The target is the Aste57867_9504 protein from Saprolegniaceae.

Target sequence (residues cited without a prefix): MIDIEQAATVSILYDALLHKKSLYCHSKMIEESKKLMACKKDIEECRERIEEIEEQLYDIHVECLDKAPDTYESNAEVKTLLAEKEEEESLLTQMNKVLECRKNSMRMFLKHKAVLDTSRKSLKNRQRRIVEKAFRTGLLVCQS

Starting antibody Fv (heavy chain H: and light chain L:, each numbered sequentially): VH: QVQLQESGPGLVKPSQTLSLTCSFSGFSLPISFIGIGWIRQPSGKGLEWLAYIRRKDKKNYNPSLKSRLTISKDTSKNQVSLKITSVTAADTAVYFCARVRTRRFDYWGQGTLVTVSS VL: DIQMTQSTSSLSASVGDRVTITCRASQRIGIRLAWYQQKPGKAVKLLIYYAKLLRSGVPSRFSGSGSGTDYTLTISSLQQEDFATYFCQQSYSRSLTFGQGTKLEIK

Folding the sequences together gives this model.
């Protein structure tokens, strides 16, 4: 025979634990969302810096069209800009990897929260069945 | 030769809108990397960038002032305008326009003094 | 915003001196730093861009160095016309910012 008071107490405590874990997942999703937005902003600024370098390189190239061959390739500013562009492109690659890690982290917390919320629904269904069984048992006792 | 000249009201009353115009020559705004920006300098203080505008109406504003600033261009007149709303004494400064190339200012006007006073 | 700090607001020197003006960024800005010269009654002049590239027409006594966060402008043999205020400016962020300026005065 299940002690109805003990079963109800255990169910309440376990539901409180599941609720606390679900709230933790939710708070982590909010935290990761803020980090994701910051990462997207950094990526956008990096892309703009690359675009501006490319615009400058184009401008220098146009200035060199009516000059000796190799004027563009030997230009000190061009060499500096190409080196900076390579550095910015490496940074962009690293930031895109971080962005994917942030997306995966959010997916993980969403999945975990869904499992926790499903478990709480199952627990509520068990609690209802325990209460219903107790009611039938008490009613039979009273009627009999 | 690249030249820029600012024109403005000289004196503006508090709460009014300050309007500035930059007239330029020796280059054309439709070139993709070239734009016009505005920088100001209060008396005895440093330089504060305000805004710039490039081709295709690409605009960039100082975030601390963005709600009060409007930059626009009239390519047929070779002019760029800046408006600053709700001015106070803190907006008293010499205002410069300058040619923007890759977020740097390679040619500057002489500046125009704007005083905000009752 | 990226803060640009020129720790020396005023510097006294004599004609012929080697002068160094410093600028520090509040975060890494790479080579995206420019130096400007301002004289009273004259248009501001761009001297150096991308930290070390000398603009065409600027005398070779001017040079720039630095990367990361710490930058210097050097005048190798100071001339009478070099007495002015010098500003650094970062172009790394969309929000462009200047240093406070260093005034170079006759000793």
């Amino acid at each position: 025979m299940i002690d109805i008071e003990q079963a109800a107490t255990v169910s309440i405590l376990y539901d409180a634990l599941l609720h606390k874990k679900s709230l933790y997942c939710h708070s982590k999703m909010i935290e990761e969302s803020k980090k994701l937005m910051a990462c997207k902003k950094d990526i956008e600024e990096c892309r703009e810096r690359i675009e501006e370098i490319e615009e400058q390189l184009y401008d220098i190239h146009v200035e060199c069209l009516d000059k000796a061959p190799d004027t563009y390739e030997s230009n000190a500013e061009v060499k500096t800009l190409l080196a900076e562009k390579e550095e910015e492109e490496s940074l962009l690659t690293q930031m895109n990897k971080v962005l994917e890690c942030r997306k995966n982290s959010m997916r993980m917390f969403l999945k975990h929260k869904a499992v926790l919320d499903t478990s709480r629904k199952s627990l509520k269904n068990r609690q209802r069945r325990i209460v219903e069984k107790a009611f039938r048992t008490g009613l039979l006792v009273c009627q009999s | 030769q690249v030249q820029l000249q600012e024109s403005g009201p000289g004196l503006v009353k508090p709460s009014q809108t300050l309007s500035l115009t930059c007239s330029f020559s020796g280059f054309s705004l439709p070139i993709s990397f070239i734009g016009i920006g505005w920088i100001r300098q209060p008396s005895g203080k440093g330089l504060e960038w305000l805004a710039y505008i490039r081709r295709k109406d690409k605009k960039n504003y100082n975030p601390s002032l963005k709600s009060r600033l409007t930059i626009s261009k009239d390519t047929s007149k070779n002019q760029v305008s800046l408006k600053i709303t709700s001015v106070t004494a803190a907006d008293t400064a010499v205002y410069f326009c300058a040619r923007v190339r890759t977020r740097r200012f390679d040619y500057w006007g002489q500046g125009t003094l704007v005083t905000v006073s009752s | 915003d990226i803060q640009m700090t020129q720790s020396t607001s005023s510097l006294s020197a004599s004609v012929g001196d080697r002068v160094t003006i410093t600028c520090r960024a509040s975060q890494r800005i790479g080579i995206r730093l420019a130096w400007y010269q301002q004289k009273p009654g004259k248009a501001v002049k761009l001297l150096i861009y991308y930290a070390k590239l000398l603009r065409s027409g600027v005398p070779s006594r001017f040079s720039g160095s630095g990367s990361g966060t710490d930058y210097t402008l050097t005048i190798s043999s100071l001339q009478q016309e070099d007495f002015a205020t010098y500003f650094c400016q970062q172009s790394y962020s969309r929000s462009l910012t200047f240093g406070q300026g260093t005034k170079l005065e006759i000793k």

All structures and binding outcomes described here are computed predictions, not measurements.

## Variant 1: L:R32→D

The starting design is the first baseline. In its CDR-L1, L:R32 rests against the target's R49, placing two positive charges together, and aspartate reverses one of them. Of the two designs, the better predicted binder is the baseline.

The variant cannot be placed on the target with confidence, so its contacts are unknown. Several target glutamates also lie nearby and may repel an aspartate more than R49 attracts it.

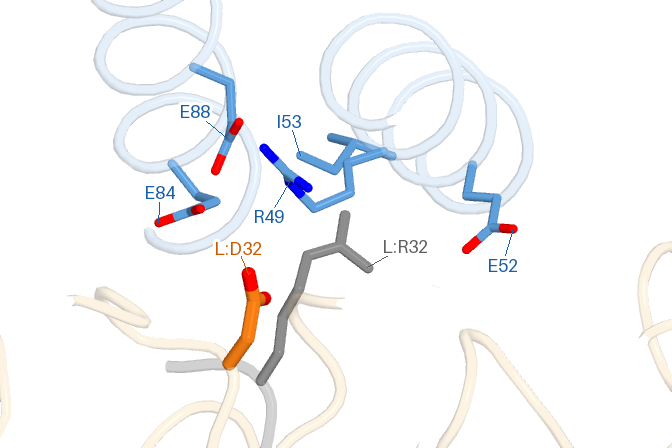
L:R32→D, with the old side chain in gray, the new one in orange, and target residues R49, E52, I53, E84 and E88 in blue. These views use one predicted model apiece and draw its polar contacts as dashes; the description keeps to bonds found in a majority of the models.

## Variant 2: H:T102→R and L:R32→L

Arginine replaces H:T102 of CDR-H3, which hydrogen-bonds to Q56, while leucine removes the charge of L:R32 beside R49. Judged against the baseline, the variant's predicted hold on the target is looser.

Again no reliable pose emerges, and neither change can be blamed alone. Both are discarded.

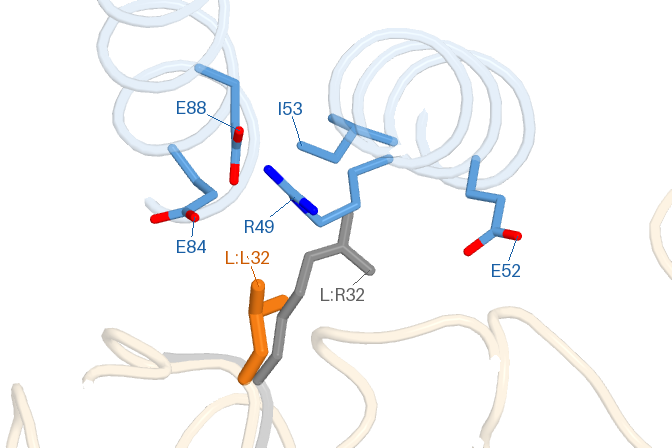
L:R32→L laid onto the baseline pose, near R49, E52, I53, E84 and E88.

## Variant 3: H:N60→R

H:N60 in CDR-H2 has no steady contact with the target. With arginine here, the model indicates that binding is likely tighter than the baseline's.

H:R60 forms a salt bridge with E48. Its long, positive side chain probably reaches a carboxylate that the short, neutral asparagine cannot use. This variant becomes the baseline.

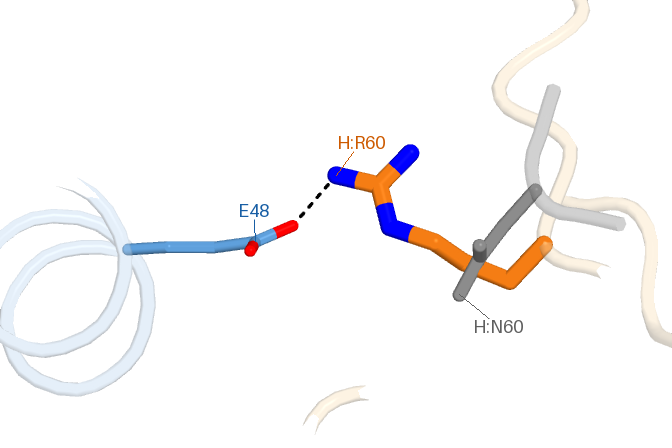
H:N60→R beside the target's E48.

## Variant 4: L:L53→A

L:L53 in CDR-L2 lies against E77 and T80, and alanine trims it to a methyl group. The model predicts impaired binding.

L:A53 makes no lasting contact, and the pose shifts. H:S28 and H:L29 pick up contacts with E63, but the bridge from H:R104 to E77 disappears, as does packing at E55 and E84. The leucine, which is retained, may help to seat the whole antibody.

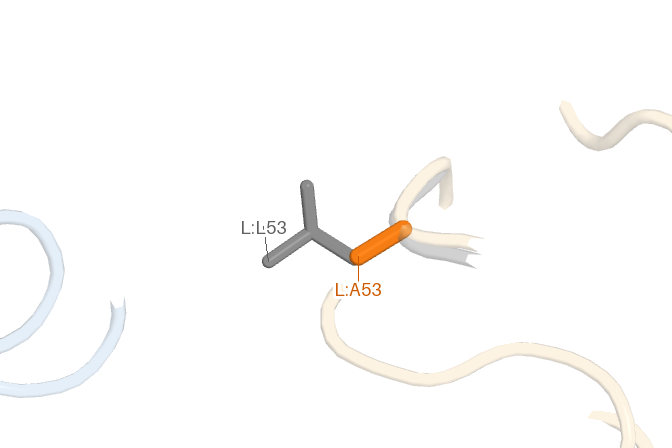
L:L53→A, with the baseline laid onto the new pose and no target residue near enough to draw.

## Variant 5: L:I31→Y

L:I31 in CDR-L1 touches E84, and tyrosine puts a larger, aromatic group in its place. Between variant and baseline, neither is predicted to be the better binder.

L:Y31 finds no steady partner. In a shifted pose, H:R54 gains bridges to E48 and E51 while H:F33 leaves E55 and D59, so gains and losses may cancel. The baseline stands.

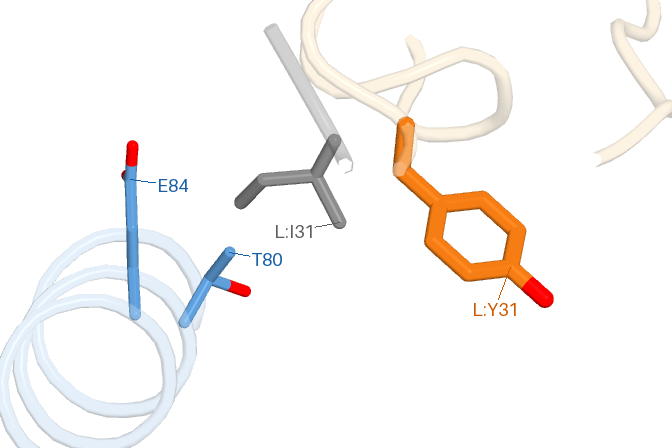
L:I31→Y with the target's T80 and E84.

## Variant 6: H:R101→L and L:I31→Y

Tyrosine again replaces L:I31 next to E84, and leucine replaces H:R101 of CDR-H3, which only grazes Q56 and E63. The modelled hold is looser than the baseline's.

The antibody adopts a different pose, with H:L101 against L81 and L:Y31 against L91. Since the tyrosine alone makes little difference, the likelier cause is the loss of a positive charge facing an acidic surface. Neither change is kept.

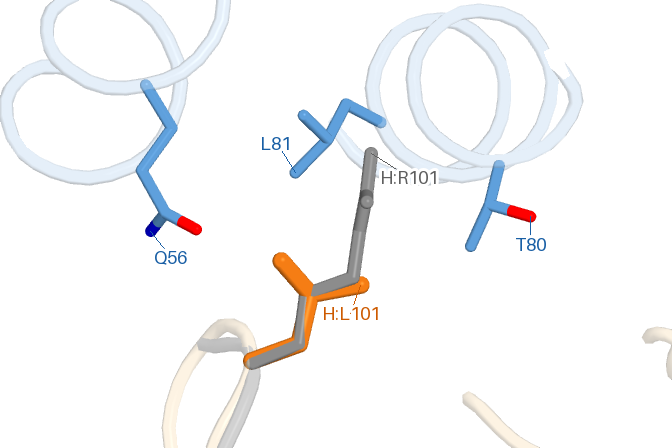
H:R101→L near Q56, T80 and L81, with the baseline laid onto the new pose.

## Variant 7: H:S32→V and L:R28→H

H:S32 in CDR-H1 brushes D59, whereas L:R28 in CDR-L1 has no regular partner. The prediction is that this variant likely binds more loosely than the baseline.

Neither new residue engages the target, yet the pose moves. H:Y52 and H:R54 gain contacts with E52, while hydrogen bonds to Q56 and the R49 backbone are lost. Contacts at the changed positions do not explain the result, and the pair is dropped.

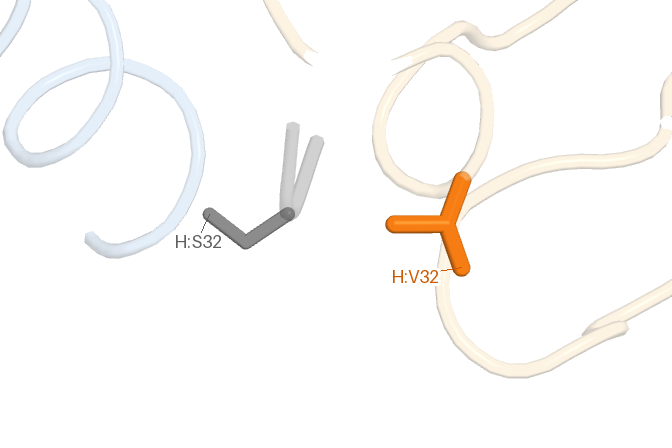
H:S32→V, with the baseline laid onto the new pose and no target residue within drawing range.

## Variant 8: L:Y49→H

The framework residue L:Y49 lies against E77 and hydrogen-bonds to it. For the smaller histidine, the model reports essentially unaltered binding.

L:H49 scarcely reaches E77, and H:R104 loses its bridge there. However, L:Y50 gains a hydrogen bond to E77 and L:R32 a bridge to E88, which plausibly compensates. The baseline keeps its tyrosine.

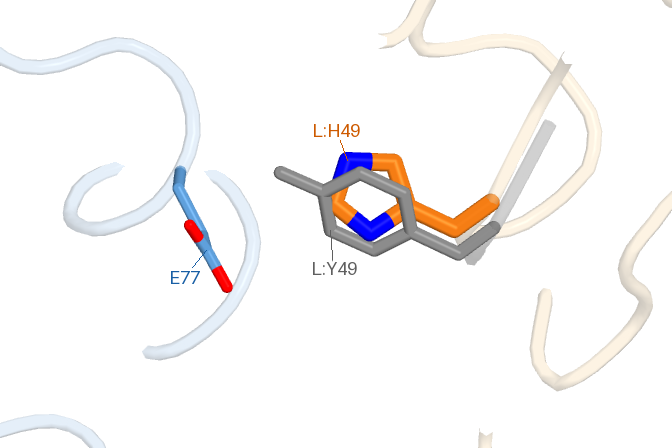
L:Y49→H beside the target's E77.

## Variant 9: H:F33→R and H:G35→R

Two arginines enter CDR-H1, where H:F33 rests on E55 and D59 and H:G35 makes no steady contact. Of the two designs, the variant is the better predicted binder.

Both arginines form salt bridges with D59. H:R33 also leans on Y58, H:R35 hydrogen-bonds to Q56, and H:L29 settles against D59 and V62, although the light chain loses some contacts with R49 and E77. Positive side chains probably suit this acidic stretch of helix, but their separate contributions are unknown. Both pass into the new baseline.

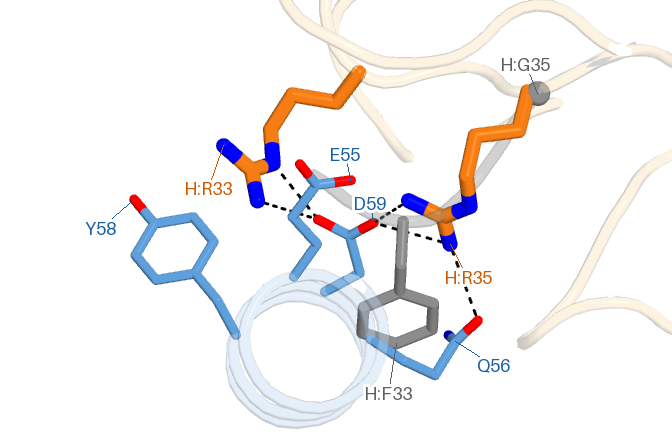
H:F33→R and H:G35→R near E55, Q56, Y58 and D59, with the previous baseline laid onto the new pose.

## Variant 10: H:R33→I and L:Y50→E

H:R33 contacts Y58 and pairs with D59, while L:Y50 in CDR-L2 covers T80 and L81. Against the baseline, the variant's computed hold is looser.

H:I33 still touches Y58 but cannot form the salt bridge. L:E50 keeps T80, loses L81 and brings a negative charge close to E84. Either change could account for the result by worsening the charge match, and both are rejected.

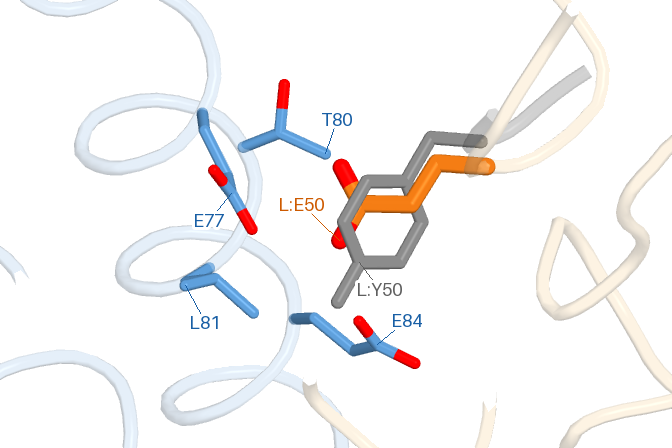
L:Y50→E among E77, T80, L81 and E84.

## Variant 11: H:S28→R and H:R55→Y

H:S28 in CDR-H1 lightly touches E63, and H:R55 in CDR-H2 lies along E55 in a salt bridge. Predicted binding is likely on par with the baseline's.

H:R28 reaches D66, while H:Y55 preserves the packing on E55 without the charge. One salt bridge appears to be traded for another, and the baseline is unchanged.

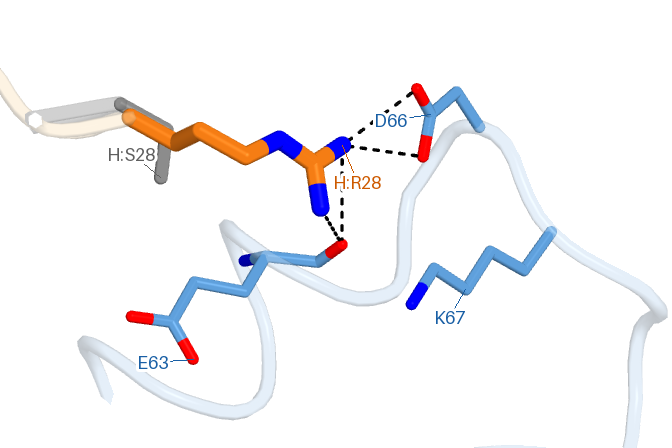
H:S28→R with the target's E63, D66 and K67.

## Variant 12: H:R103→Y and L:I31→P

H:R103 in CDR-H3 bridges E48 and E52, and L:I31 sits against E84. The model returns about the same binding for this pair of changes.

H:Y103 lies across R49 and E52, and L:P31 just reaches E87. The neighboring H:T102 exchanges its hydrogen bonds to Q56 for packing on I53 and Q56. Added packing may offset the lost polar contacts. Neither change is adopted.

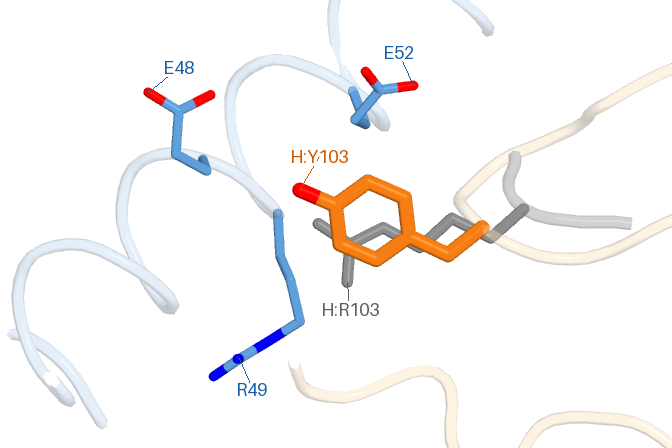
H:R103→Y near E48, R49 and E52.

## Variant 13: H:R55→Y and H:T102→D

Tyrosine again replaces H:R55, the partner of E55. Aspartate replaces H:T102, which makes two hydrogen bonds with Q56, one involving backbone. Of variant and baseline, the better predicted binder is the variant.

H:Y55 rests on E55, which gains a salt bridge from H:R35. H:D102 keeps the backbone bond and fits against Q56, despite lying near the like-charged E52. Since H:R55→Y brings no net gain in variant 11, the aspartate may matter more, perhaps by positioning the binder's arginines, but its effect is not isolated. Both changes enter the baseline.

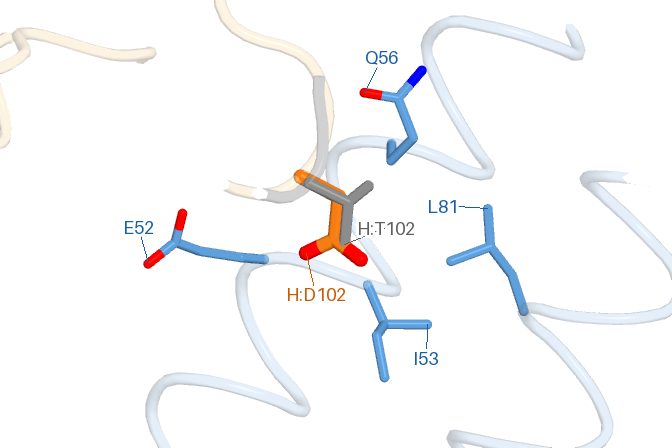
H:T102→D among E52, I53, Q56 and L81.

## Variant 14: H:R35→P and H:R101→K

H:R35 bridges E55 and D59 and hydrogen-bonds to Q56, while H:R101 touches Q56 and pairs with E63. Relative to the baseline, the expected hold is looser.

H:P35 has no steady contact. H:K101 stays on Q56 but pairs with E77 instead. Losing three polar interactions at H:35 is a plausible cause, though the lysine may contribute. Both arginines stay.

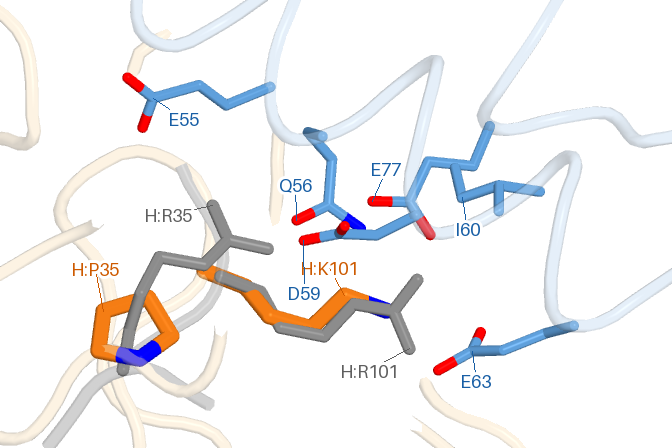
H:R35→P and H:R101→K with E55, Q56, D59, I60, E63 and E77.

## Variant 15: H:D102→S and L:Y49→H

H:D102 sits against Q56 near E52, and L:Y49 rests on E77. By the model's estimate, the variant likely binds more loosely than the baseline.

Serine and histidine preserve the contacts with Q56 and E77, but H:R35 loses its bridge to E55. The histidine alone is neutral on an earlier baseline, which suggests, without proving, that the aspartate supports that bridge indirectly. The baseline is retained.

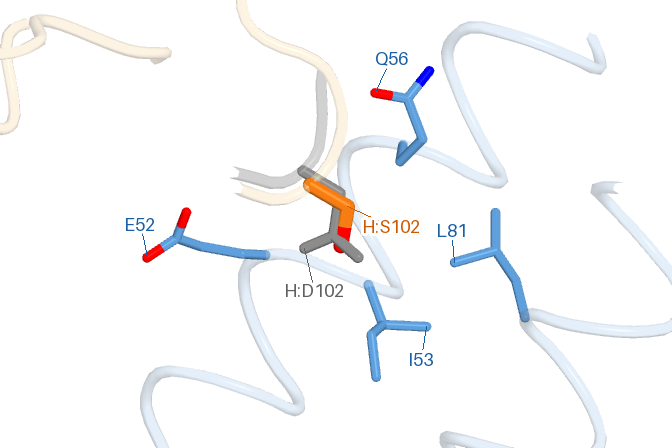
H:D102→S among E52, I53, Q56 and L81.

## Variant 16: H:L29→S and H:Y55→R

H:L29 in CDR-H1 lies against D59, V62 and E63, and H:Y55 against E55. The model predicts essentially unaltered binding.

H:S29 only skims E63, and H:R55 hardly meets E55, while H:R35 gains packing there. Neither replaced side chain seems essential, although opposing effects could cancel. The baseline stands.

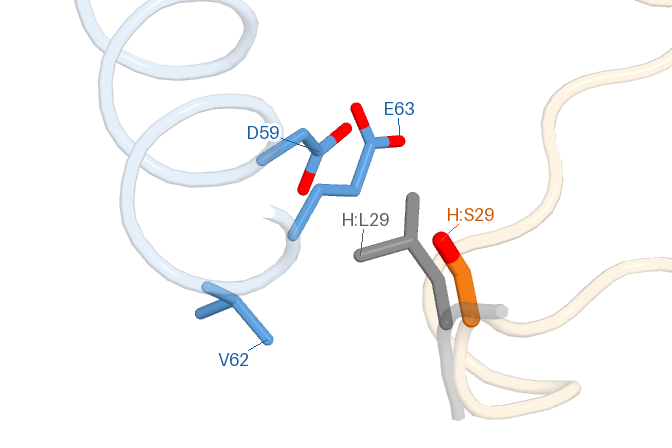
H:L29→S near D59, V62 and E63.

## What the target wants from a binder

The best design overall is variant 13, which carries H:F33→R, H:G35→R, H:R55→Y, H:N60→R and H:T102→D. It is predicted to bind far better than the starting design, with moderate confidence in the modelled interface.

Its sequence is: VH: QVQLQESGPGLVKPSQTLSLTCSFSGFSLPISRIRIGWIRQPSGKGLEWLAYIRYKDKKRYNPSLKSRLTISKDTSKNQVSLKITSVTAADTAVYFCARVRDRRFDYWGQGTLVTVSS VL: DIQMTQSTSSLSASVGDRVTITCRASQRIGIRLAWYQQKPGKAVKLLIYYAKLLRSGVPSRFSGSGSGTDYTLTISSLQQEDFATYFCQQSYSRSLTFGQGTKLEIK

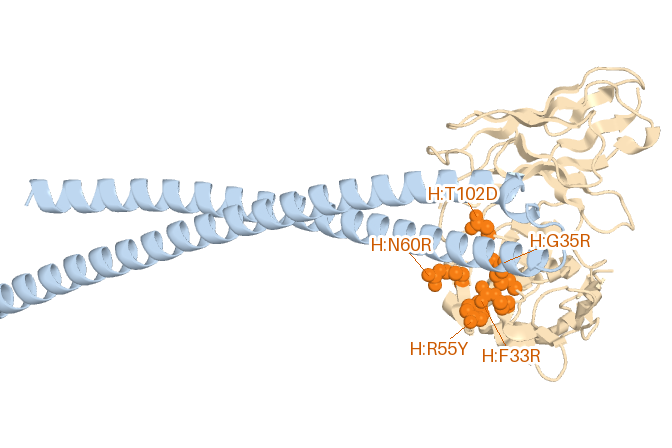
The final complex, with the target in pale blue, the binder in pale orange, and side chains that differ from the start as orange spheres.

The predictions favor long, positive side chains along the target's acidic helical surface. H:R60 and L:R94 meet E48, while H:R54, H:K58 and H:R103 cover E51 and E52 between them. H:R33 and H:R35 converge on D59, H:R101 reaches E63, and H:R104 reaches E77.

Positive charge is not needed everywhere. H:55 and H:103 accept tyrosine in the combinations tried, and the favored design has a short aspartate at H:102 against Q56. On the light chain, it keeps bulky packing residues at L:Y50 and L:L53 over the patch formed by E77, T80 and L81, with L:Y92 hydrogen-bonded to R49. L:31 and L:49 appear more tolerant.

The predictions argue against shrinking L:L53 to alanine or making L:R32 acidic, despite its closeness to R49. Less directly, because the changes come in pairs, they also disfavor glutamate at L:50 and removal of the arginines at H:33, H:35 and H:101.